Editing a minibinder against HypA

The target is the hydrogenase maturation factor HypA from Sphingobacteriales bacterium UPWRP_1.

Target sequence: MHELSLVCGIIDAACEVMQNNGATQIEEIELEIGLLTGIEWEAFDLAWQTARRNTPLAAASCHIAKKEGRAECLECGRLYSVVSLADVCPECRSYFKNIVSGEELRITALVVK

Starting binder sequence: MKIRIKLSFFSLYLLYQVIKQILPFFEHLKKKKKKPSFKEIAYLISLLKKAFEKFKKYKKIVQ

Predicted structure:
Amino acid sequence: MHELSLVCGIIDAACEVMQNNGATQIEEIELEIGLLTGIEWEAFDLAWQTARRNTPLAAASCHIAKKEGRAECLECGRLYSVVSLADVCPECRSYFKNIVSGEELRITALVVK
Amino acid sequence: MKIRIKLSFFSLYLLYQVIKQILPFFEHLKKKKKKPSFKEIAYLISLLKKAFEKFKKYKKIVQ
């Protein structure tokens, strides 16, 4: 259910960009989606296949870059992988961190005609 | 024609993300079995502020 709302937002934004560029069809869409967003991919795929019907995206190729969680420790500066905000720096065990990747939700390219 | 953009998209999913980001922090505090420090509370507030600022930046596509 939550994934359907996300998918509809993607479709609306892509169509707006297509129209603003004088096109009528989308051949490819490229997305960046961070793994820390917690998307349930099975639900996302189902929502995508359903919602894009009868839209300019009906036959489009969809390419998703799934971005791993990465953090910078605010105490020691170490870059490390995270799957949870509760993860700690492997060097100093500080909880305090800056998330440098894994929270992305964006369209990065469209191929239109 | 290929259009390169960086268009962040909005949905009610962003509210859900904020909640999911806060929960692991609470689990971390429970594991410590100690009262949250001033620093930990300030960090939580900074996370909430960051989430709120992301919400403000996104244009709501459906209104």

Nothing here was measured: all structures and effects on binding come from computational prediction.

If I3Y+L12V is applied to the starting binder, our first reference, predicted binding stays about flat. The edits put an aromatic ring on the binder's strand and shorten a hydrophobic side chain in its first helix. Neither design settles reliably on the target, so there are no contacts to compare.

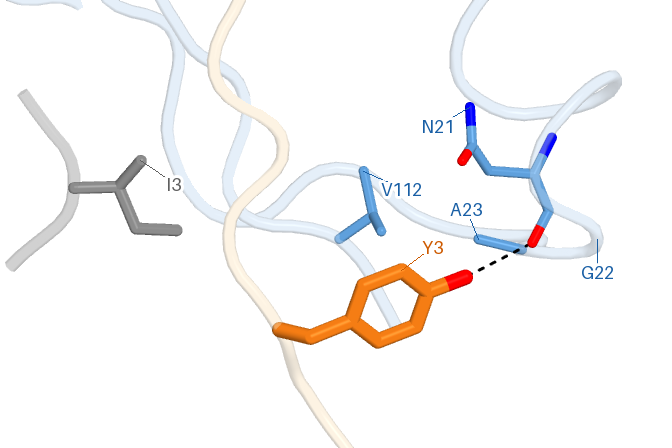
I3Y near target N21 and V112, with the old binder overlaid on the new pose, the old side chain gray, the new one orange and target residues blue. The close-ups each come from a single predicted structure, whose polar contacts are dashed; the text follows the consensus of the predictions, so the two can differ.

The next variant, F9R+K20H+F25N+K54R, is modeled to impair binding. It replaces phenylalanines in the binder's loop and first helix with polar residues and swaps a lysine in each helix. Losing hydrophobic surface could be costly, but the placement is uncertain before and after, and no single edit can be blamed.

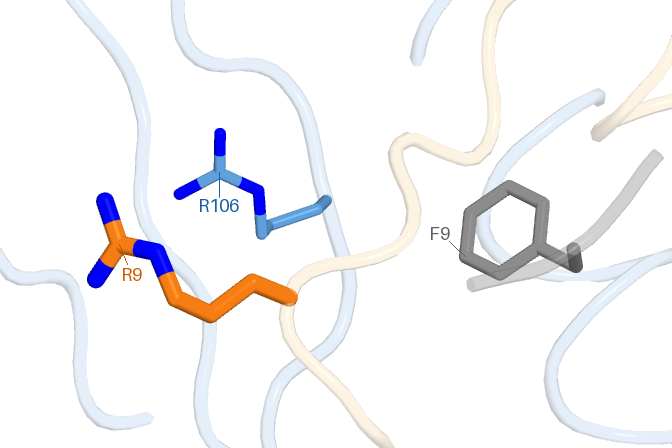
F9R beside target R106, with the old binder overlaid on the new pose.

I5L on its own looks neutral for predicted binding. The leucine, on the binder's strand, does find a definite position, resting against target I107 and T108 and making a backbone hydrogen bond to T108. That suggests strand pairing with the target, but without a clear gain the reference stays.

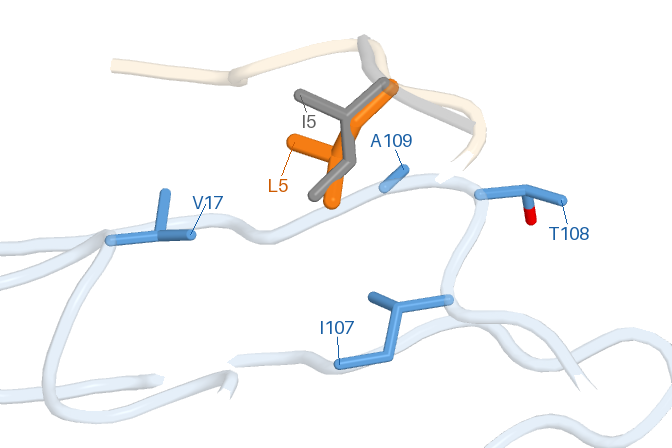
I5L with target V17, I107, T108 and A109.

The I3R+F9Y+I22D+Y43S combination compromises predicted affinity. It puts charges in place of isoleucines in the binder's strand and first helix, adds a hydroxyl to the loop's F9 and removes a ring from the second helix. All make the binder more polar, though with no dependable pose the cause of the loss is unclear.

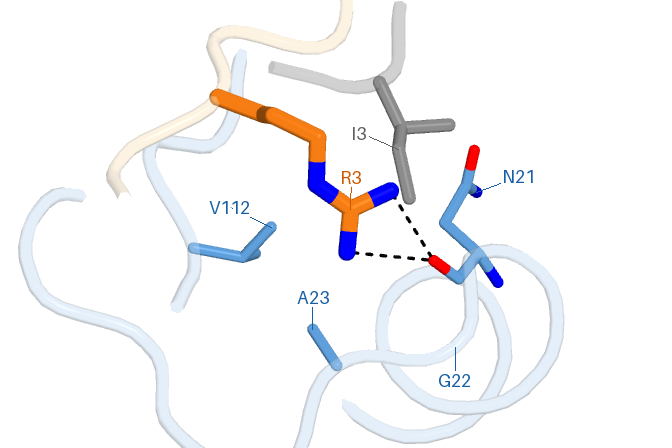
I3R near target N21 and V112, with the old binder overlaid on the new pose.

With M1L+I5T+K20A+E40I, binding is expected to stay about level. These edits touch the binder's N-terminus, strand and both helices. Threonine at position 5 generally suits a strand, but the position seen with leucine does not reappear with any certainty.

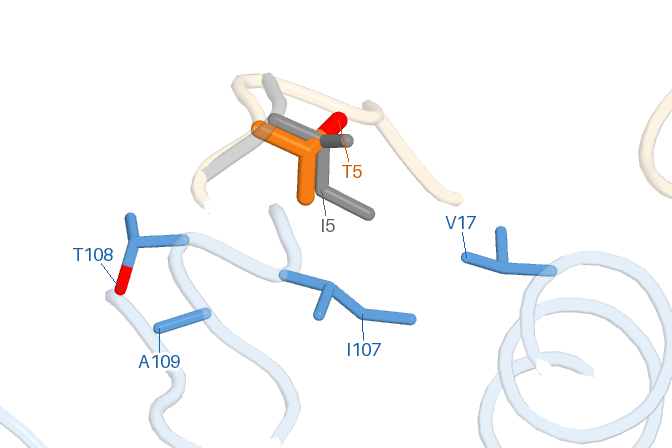
I5T near target V17, I107, T108 and A109.

Modeling K2Y+Y13L leaves binding essentially unaffected. The binder gains a tyrosine just before its strand and loses one early in its first helix. Its position on the target remains unresolved, so neither edit can be tied to a contact.

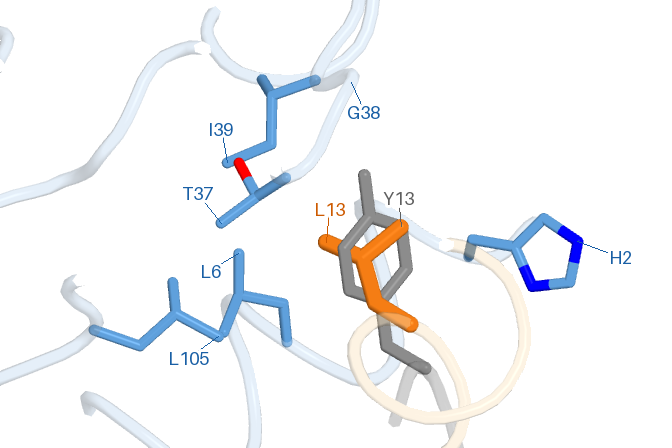
Y13L near target H2, L6, T37, I39 and L105.

L7I+S11R+Y43A+L47A seems to hurt predicted binding. It changes the branching of a strand residue, puts arginine in the binder's loop and cuts two large side chains in the second helix down to alanine. Both variants that remove Y43 fare worse, but each carries other edits and neither has a reliable pose to explain why.

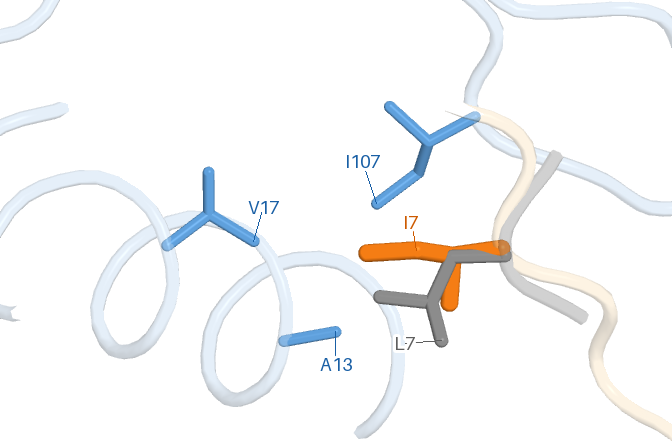
L7I near target A13, V17 and I107.

The R4Q edit spares predicted affinity. It removes a positive charge from the binder's strand while keeping a long polar side chain. The binder still has no well-defined position, so this says little about what the charge could do in a settled interface. The starting design remains the reference.

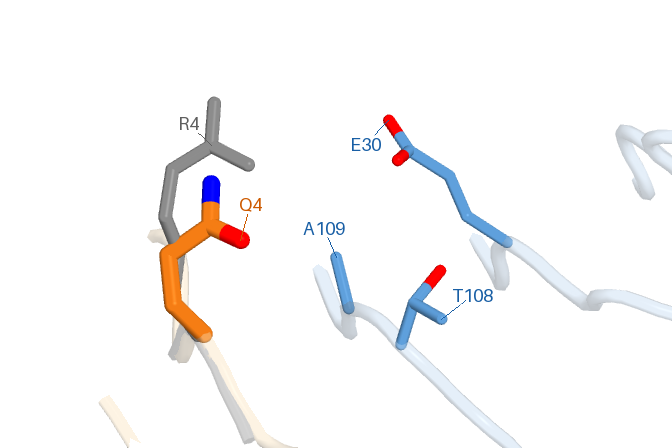
R4Q near target E30, T108 and A109.

If I5L+Q17M is applied, predicted binding goes up. The uncertain placement gives way to one where binder L5 lies against target I107, T108 and A109, its backbone hydrogen bonded to T108. In the first helix, binder M17 reaches target T37 and L105, where a flexible, nonpolar side chain is a reasonable fit.

Since I5L alone was neutral, Q17M appears to make the difference, perhaps by anchoring the helix while the strand pairs. It is never tried without the leucine, so the gain may need both. This variant becomes the reference.

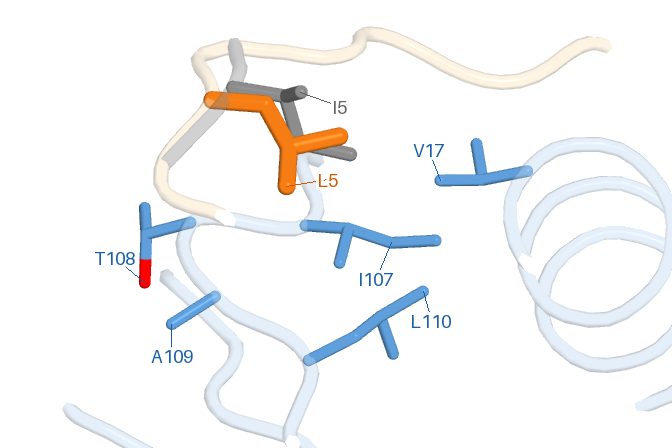
I5L with target V17 and I107 through L110.

What is modeled next is I3K+Y13Q+Q21E+P24V, and it appears to enhance binding greatly. The pose shifts. Binder I3 lay against target V17, N21 and V112, with its backbone bonded to L110; K3 instead hydrogen bonds to N21 and pairs its backbone with V112. The strand has evidently slid along its partner. Binder M1 loses its hold on target N21 and V112, while binder K2 and R4 gain salt bridges to target E27 and E30.

In the first helix, Y13 touched target H2, L6, T37 and I39 and hydrogen bonded to the backbone of the last two, whereas the smaller Q13 keeps just L6. Binder Q21 touched target L85 and hydrogen bonded to E103; E21 keeps L85 and adds I99, but brings its charge close to the like charge of E103. Binder V24 adds target L85 to the A86 contact that proline made, and removing a proline may also steady the helix.

Some of these changes look unfavorable locally, so the gain plausibly comes from the new arrangement as a whole. No edit is isolated, and all four pass into the new reference.

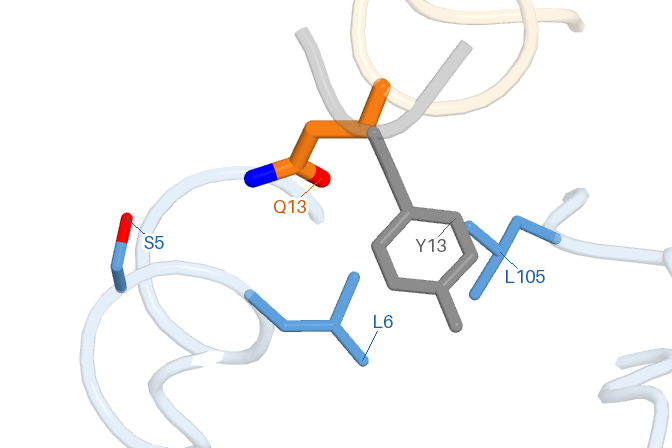
Y13Q with target S5, L6 and L105, with the old binder overlaid on the new pose.

S46F looks harmful to predicted binding. The serine, in the binder's second helix, had no lasting contact, while the phenylalanine reaches target L74 and N98, and binder V24 gains a backbone hydrogen bond to target Y95. Elsewhere, though, binder K3 loses its hydrogen bond to target N21, binder F9 its backbone bond to target I107, and binder M17 its contact with target L36. The ring may be levering the binder out of position, and it is not kept.

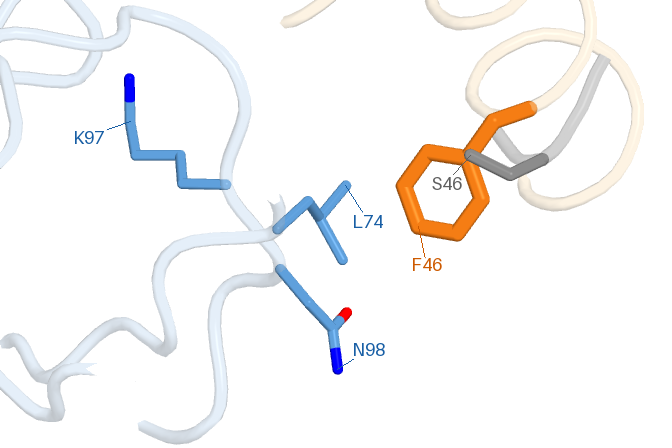
F9V aside, this view shows S46F with target L74, K97 and N98.

The F9V edit leaves predicted affinity about where it was. In the binder's loop, F9 rests on target A13 and I107 and makes a backbone hydrogen bond to I107. Valine gives up A13 but retains both interactions with I107, suggesting that the ring is dispensable. The reference keeps F9.

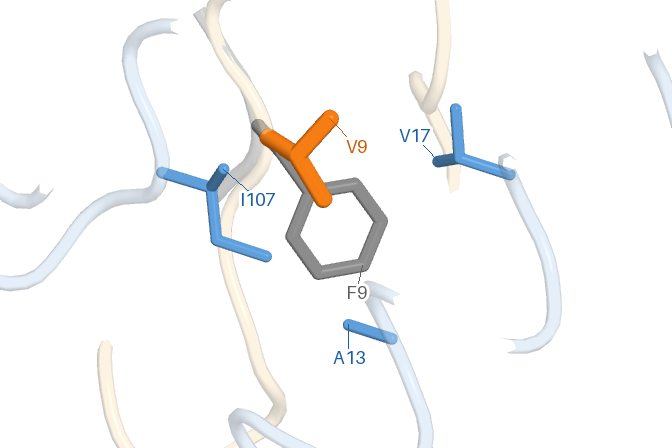
F9V with target A13, V17 and I107.

With M1L+F10Q applied, predicted binding holds steady. Methionine and leucine at the binder's N-terminus both merely graze target V112 and K113. In the loop, binder F10 lay against target R106, and glutamine makes no persistent contact. Neither original side chain seems to contribute much, and the reference is unchanged.

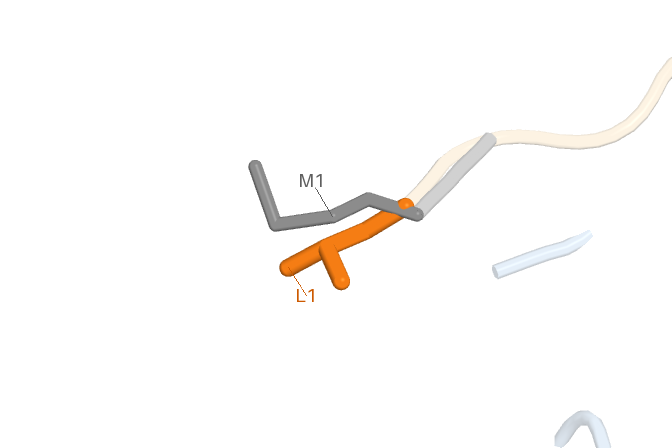
M1L, with no target residue close enough to be drawn.

Modeled together, F9L+F10P appears to leave binding unaffected. Binder L9 only brushes target V17, R106 and I107, without the backbone bond to I107 that F9 made, and P10 loses the contact of F10 with target R106. Proline might compensate by stiffening the loop, but the contacts do not explain the even result. The pair is not adopted here.

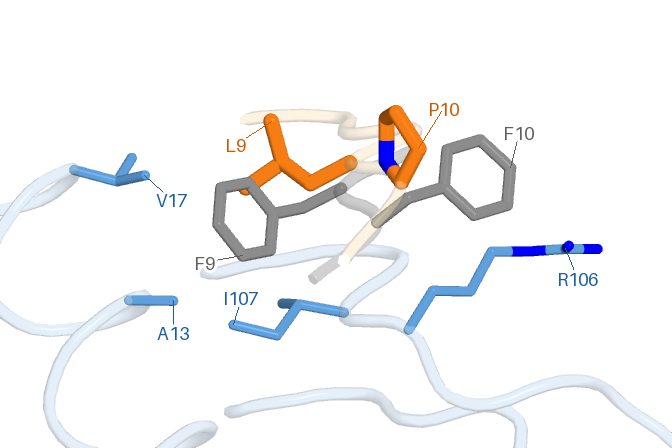
F9L+F10P with target A13, V17, R106 and I107.

L14E seems to help predicted binding. The leucine, early in the binder's first helix, lay against target E104 and L105. Glutamate keeps those contacts and adds a hydrogen bond to the L105 backbone and a salt bridge to target R106. Binder S11 also gains a backbone bond to target L105, although binder K54 now sits near the like charge of R106.

As a lone edit, L14E earns the credit. The likely reason is that an exposed backbone and an arginine offer polar partners that a carboxylate can use and leucine cannot. This is the new reference.

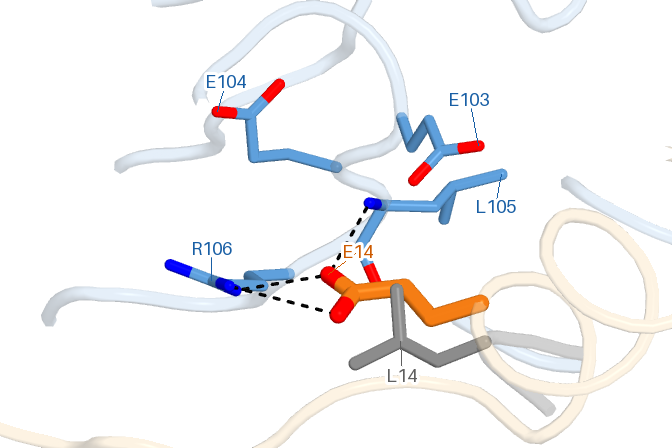
L14E with target E103, E104, L105 and R106.

The L5V+E21T pair sharply compromises predicted affinity. Binder L5, in the shifted pose, touches target N21 and V112 and pairs its backbone with L110. Valine keeps the backbone bond but loses the side-chain contacts, and nearby binder L7 lets go of target L110. Binder E21 lay against target L85, I99 and E103, which threonine hardly reaches.

Neither relief of the repulsion with E103 nor a new hydrogen bond from binder K50 to the target I99 backbone makes up the loss. Side-chain reach probably matters at one or both positions, but their shares cannot be separated. The reference stands.

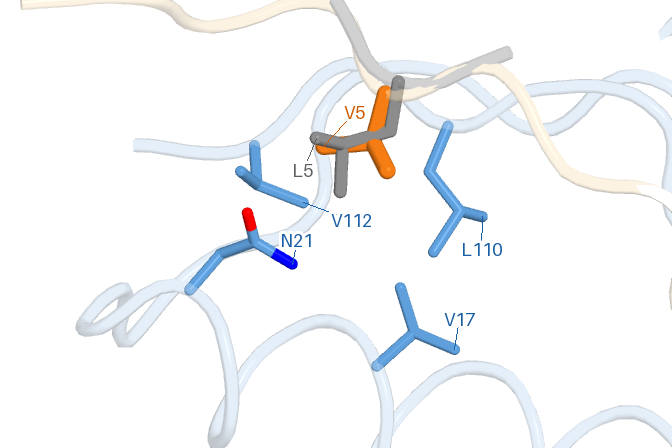
L5V with target V17, N21, L110 and V112.

If F9L+F10P+A51L is applied, binding is predicted to rise. This time binder L9 preserves what F9 did, contacting target A13 and I107 and keeping the backbone bond to I107. P10 only skims target L105 and R106, where F10 rested on R106, and binder S8 gains a hydrogen bond to that arginine. Position 51, in the second helix, has no stable target contact as either alanine or leucine.

The loop edits were neutral earlier, but that was before L14E. The gain could therefore reflect cooperation with E14, an effect of L51 within the binder, or both. All three edits enter the reference.

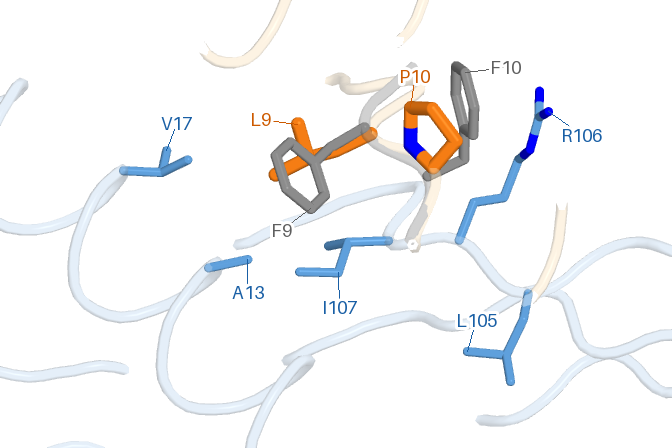
F9L+F10P with target A13, V17, L105, R106 and I107.

The model of S8N+L23I+H28Y shows little change in binding. In the binder's loop, asparagine hydrogen bonds to target R106 as serine did. In the first helix, position 23 stays out of steady contact, and tyrosine rests on target Y95 as histidine did. Each replacement seems to do its predecessor's job, and none is carried forward.

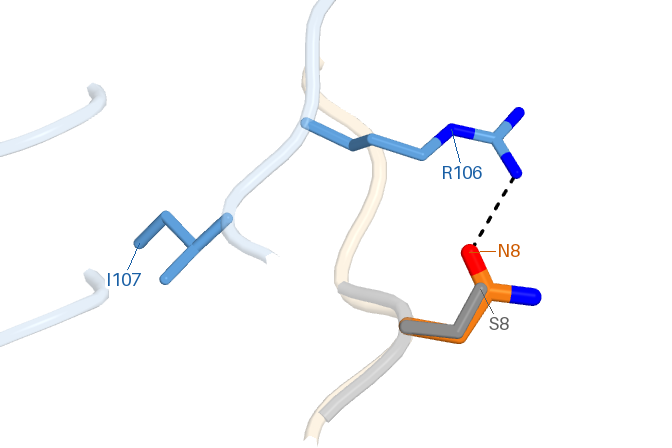
S8N with target R106 and I107.

E40D looks about neutral for predicted binding. Glutamate in the binder's second helix leans on target F96, and the shorter aspartate scarcely reaches it. That contact appears to be peripheral, and the reference keeps E40.

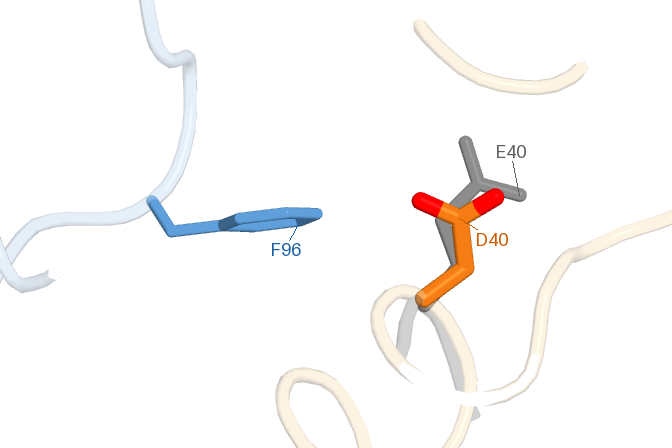
E40D beside target F96.

The best design overall carries I3K+I5L+F9L+F10P+Y13Q+L14E+Q17M+Q21E+P24V+A51L. It has a confidently modeled interface and is predicted to bind far better than the starting design.

Final binder sequence: MKKRLKLSLPSLQELYMVIKEILVFFEHLKKKKKKPSFKEIAYLISLLKKLFEKFKKYKKIVQ

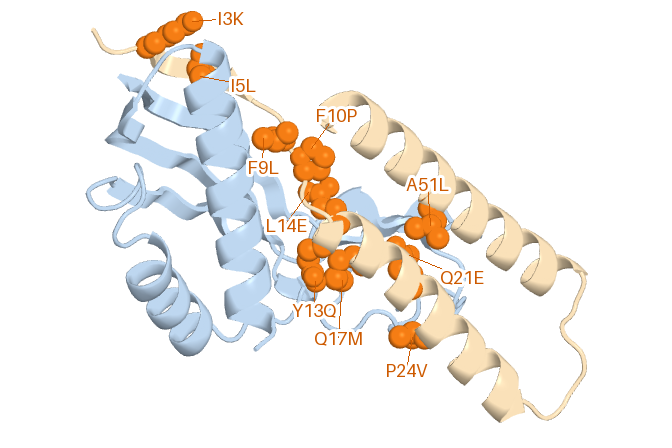
The whole final complex, with the target pale blue, the binder pale orange and side chains that differ from the start as orange spheres.

The predictions favor a binder that pairs its backbone along the target's L105 to V112 stretch, here through binder K3, L5, L7, L9 and S11. Leucines at binder positions 5 and 7 supply hydrophobic contact around target V17, L110 and V112, while position 9 accepts nonpolar side chains of several sizes against target I107. Basic residues at binder positions 2 and 4 complement target E27, E28 and E30, and K3 hydrogen bonds to target N21.

On the first helix, the clearest preference is for glutamate over leucine at position 14, meeting target R106 and the L105 backbone, with a small polar residue at position 8 also reaching that arginine. Methionine at 17 and a long side chain at 21 appear to suit the surface around target L36, T37, L85 and I99, and V24 covers target L85 and A86. Binder F25, H28 and Y43 meet the aromatic patch at target Y95 and F96, while binder K39 and K50 form salt bridges with target E75 and E103, though these contacts are not tested singly.

The predictions argue against a bulky ring at binder position 46 and against shortening positions 5 and 21 together. Positions 1, 10 and 40 appear more forgiving. Here an added contact seems worthwhile only if the strand pairing and the first helix's contacts survive it.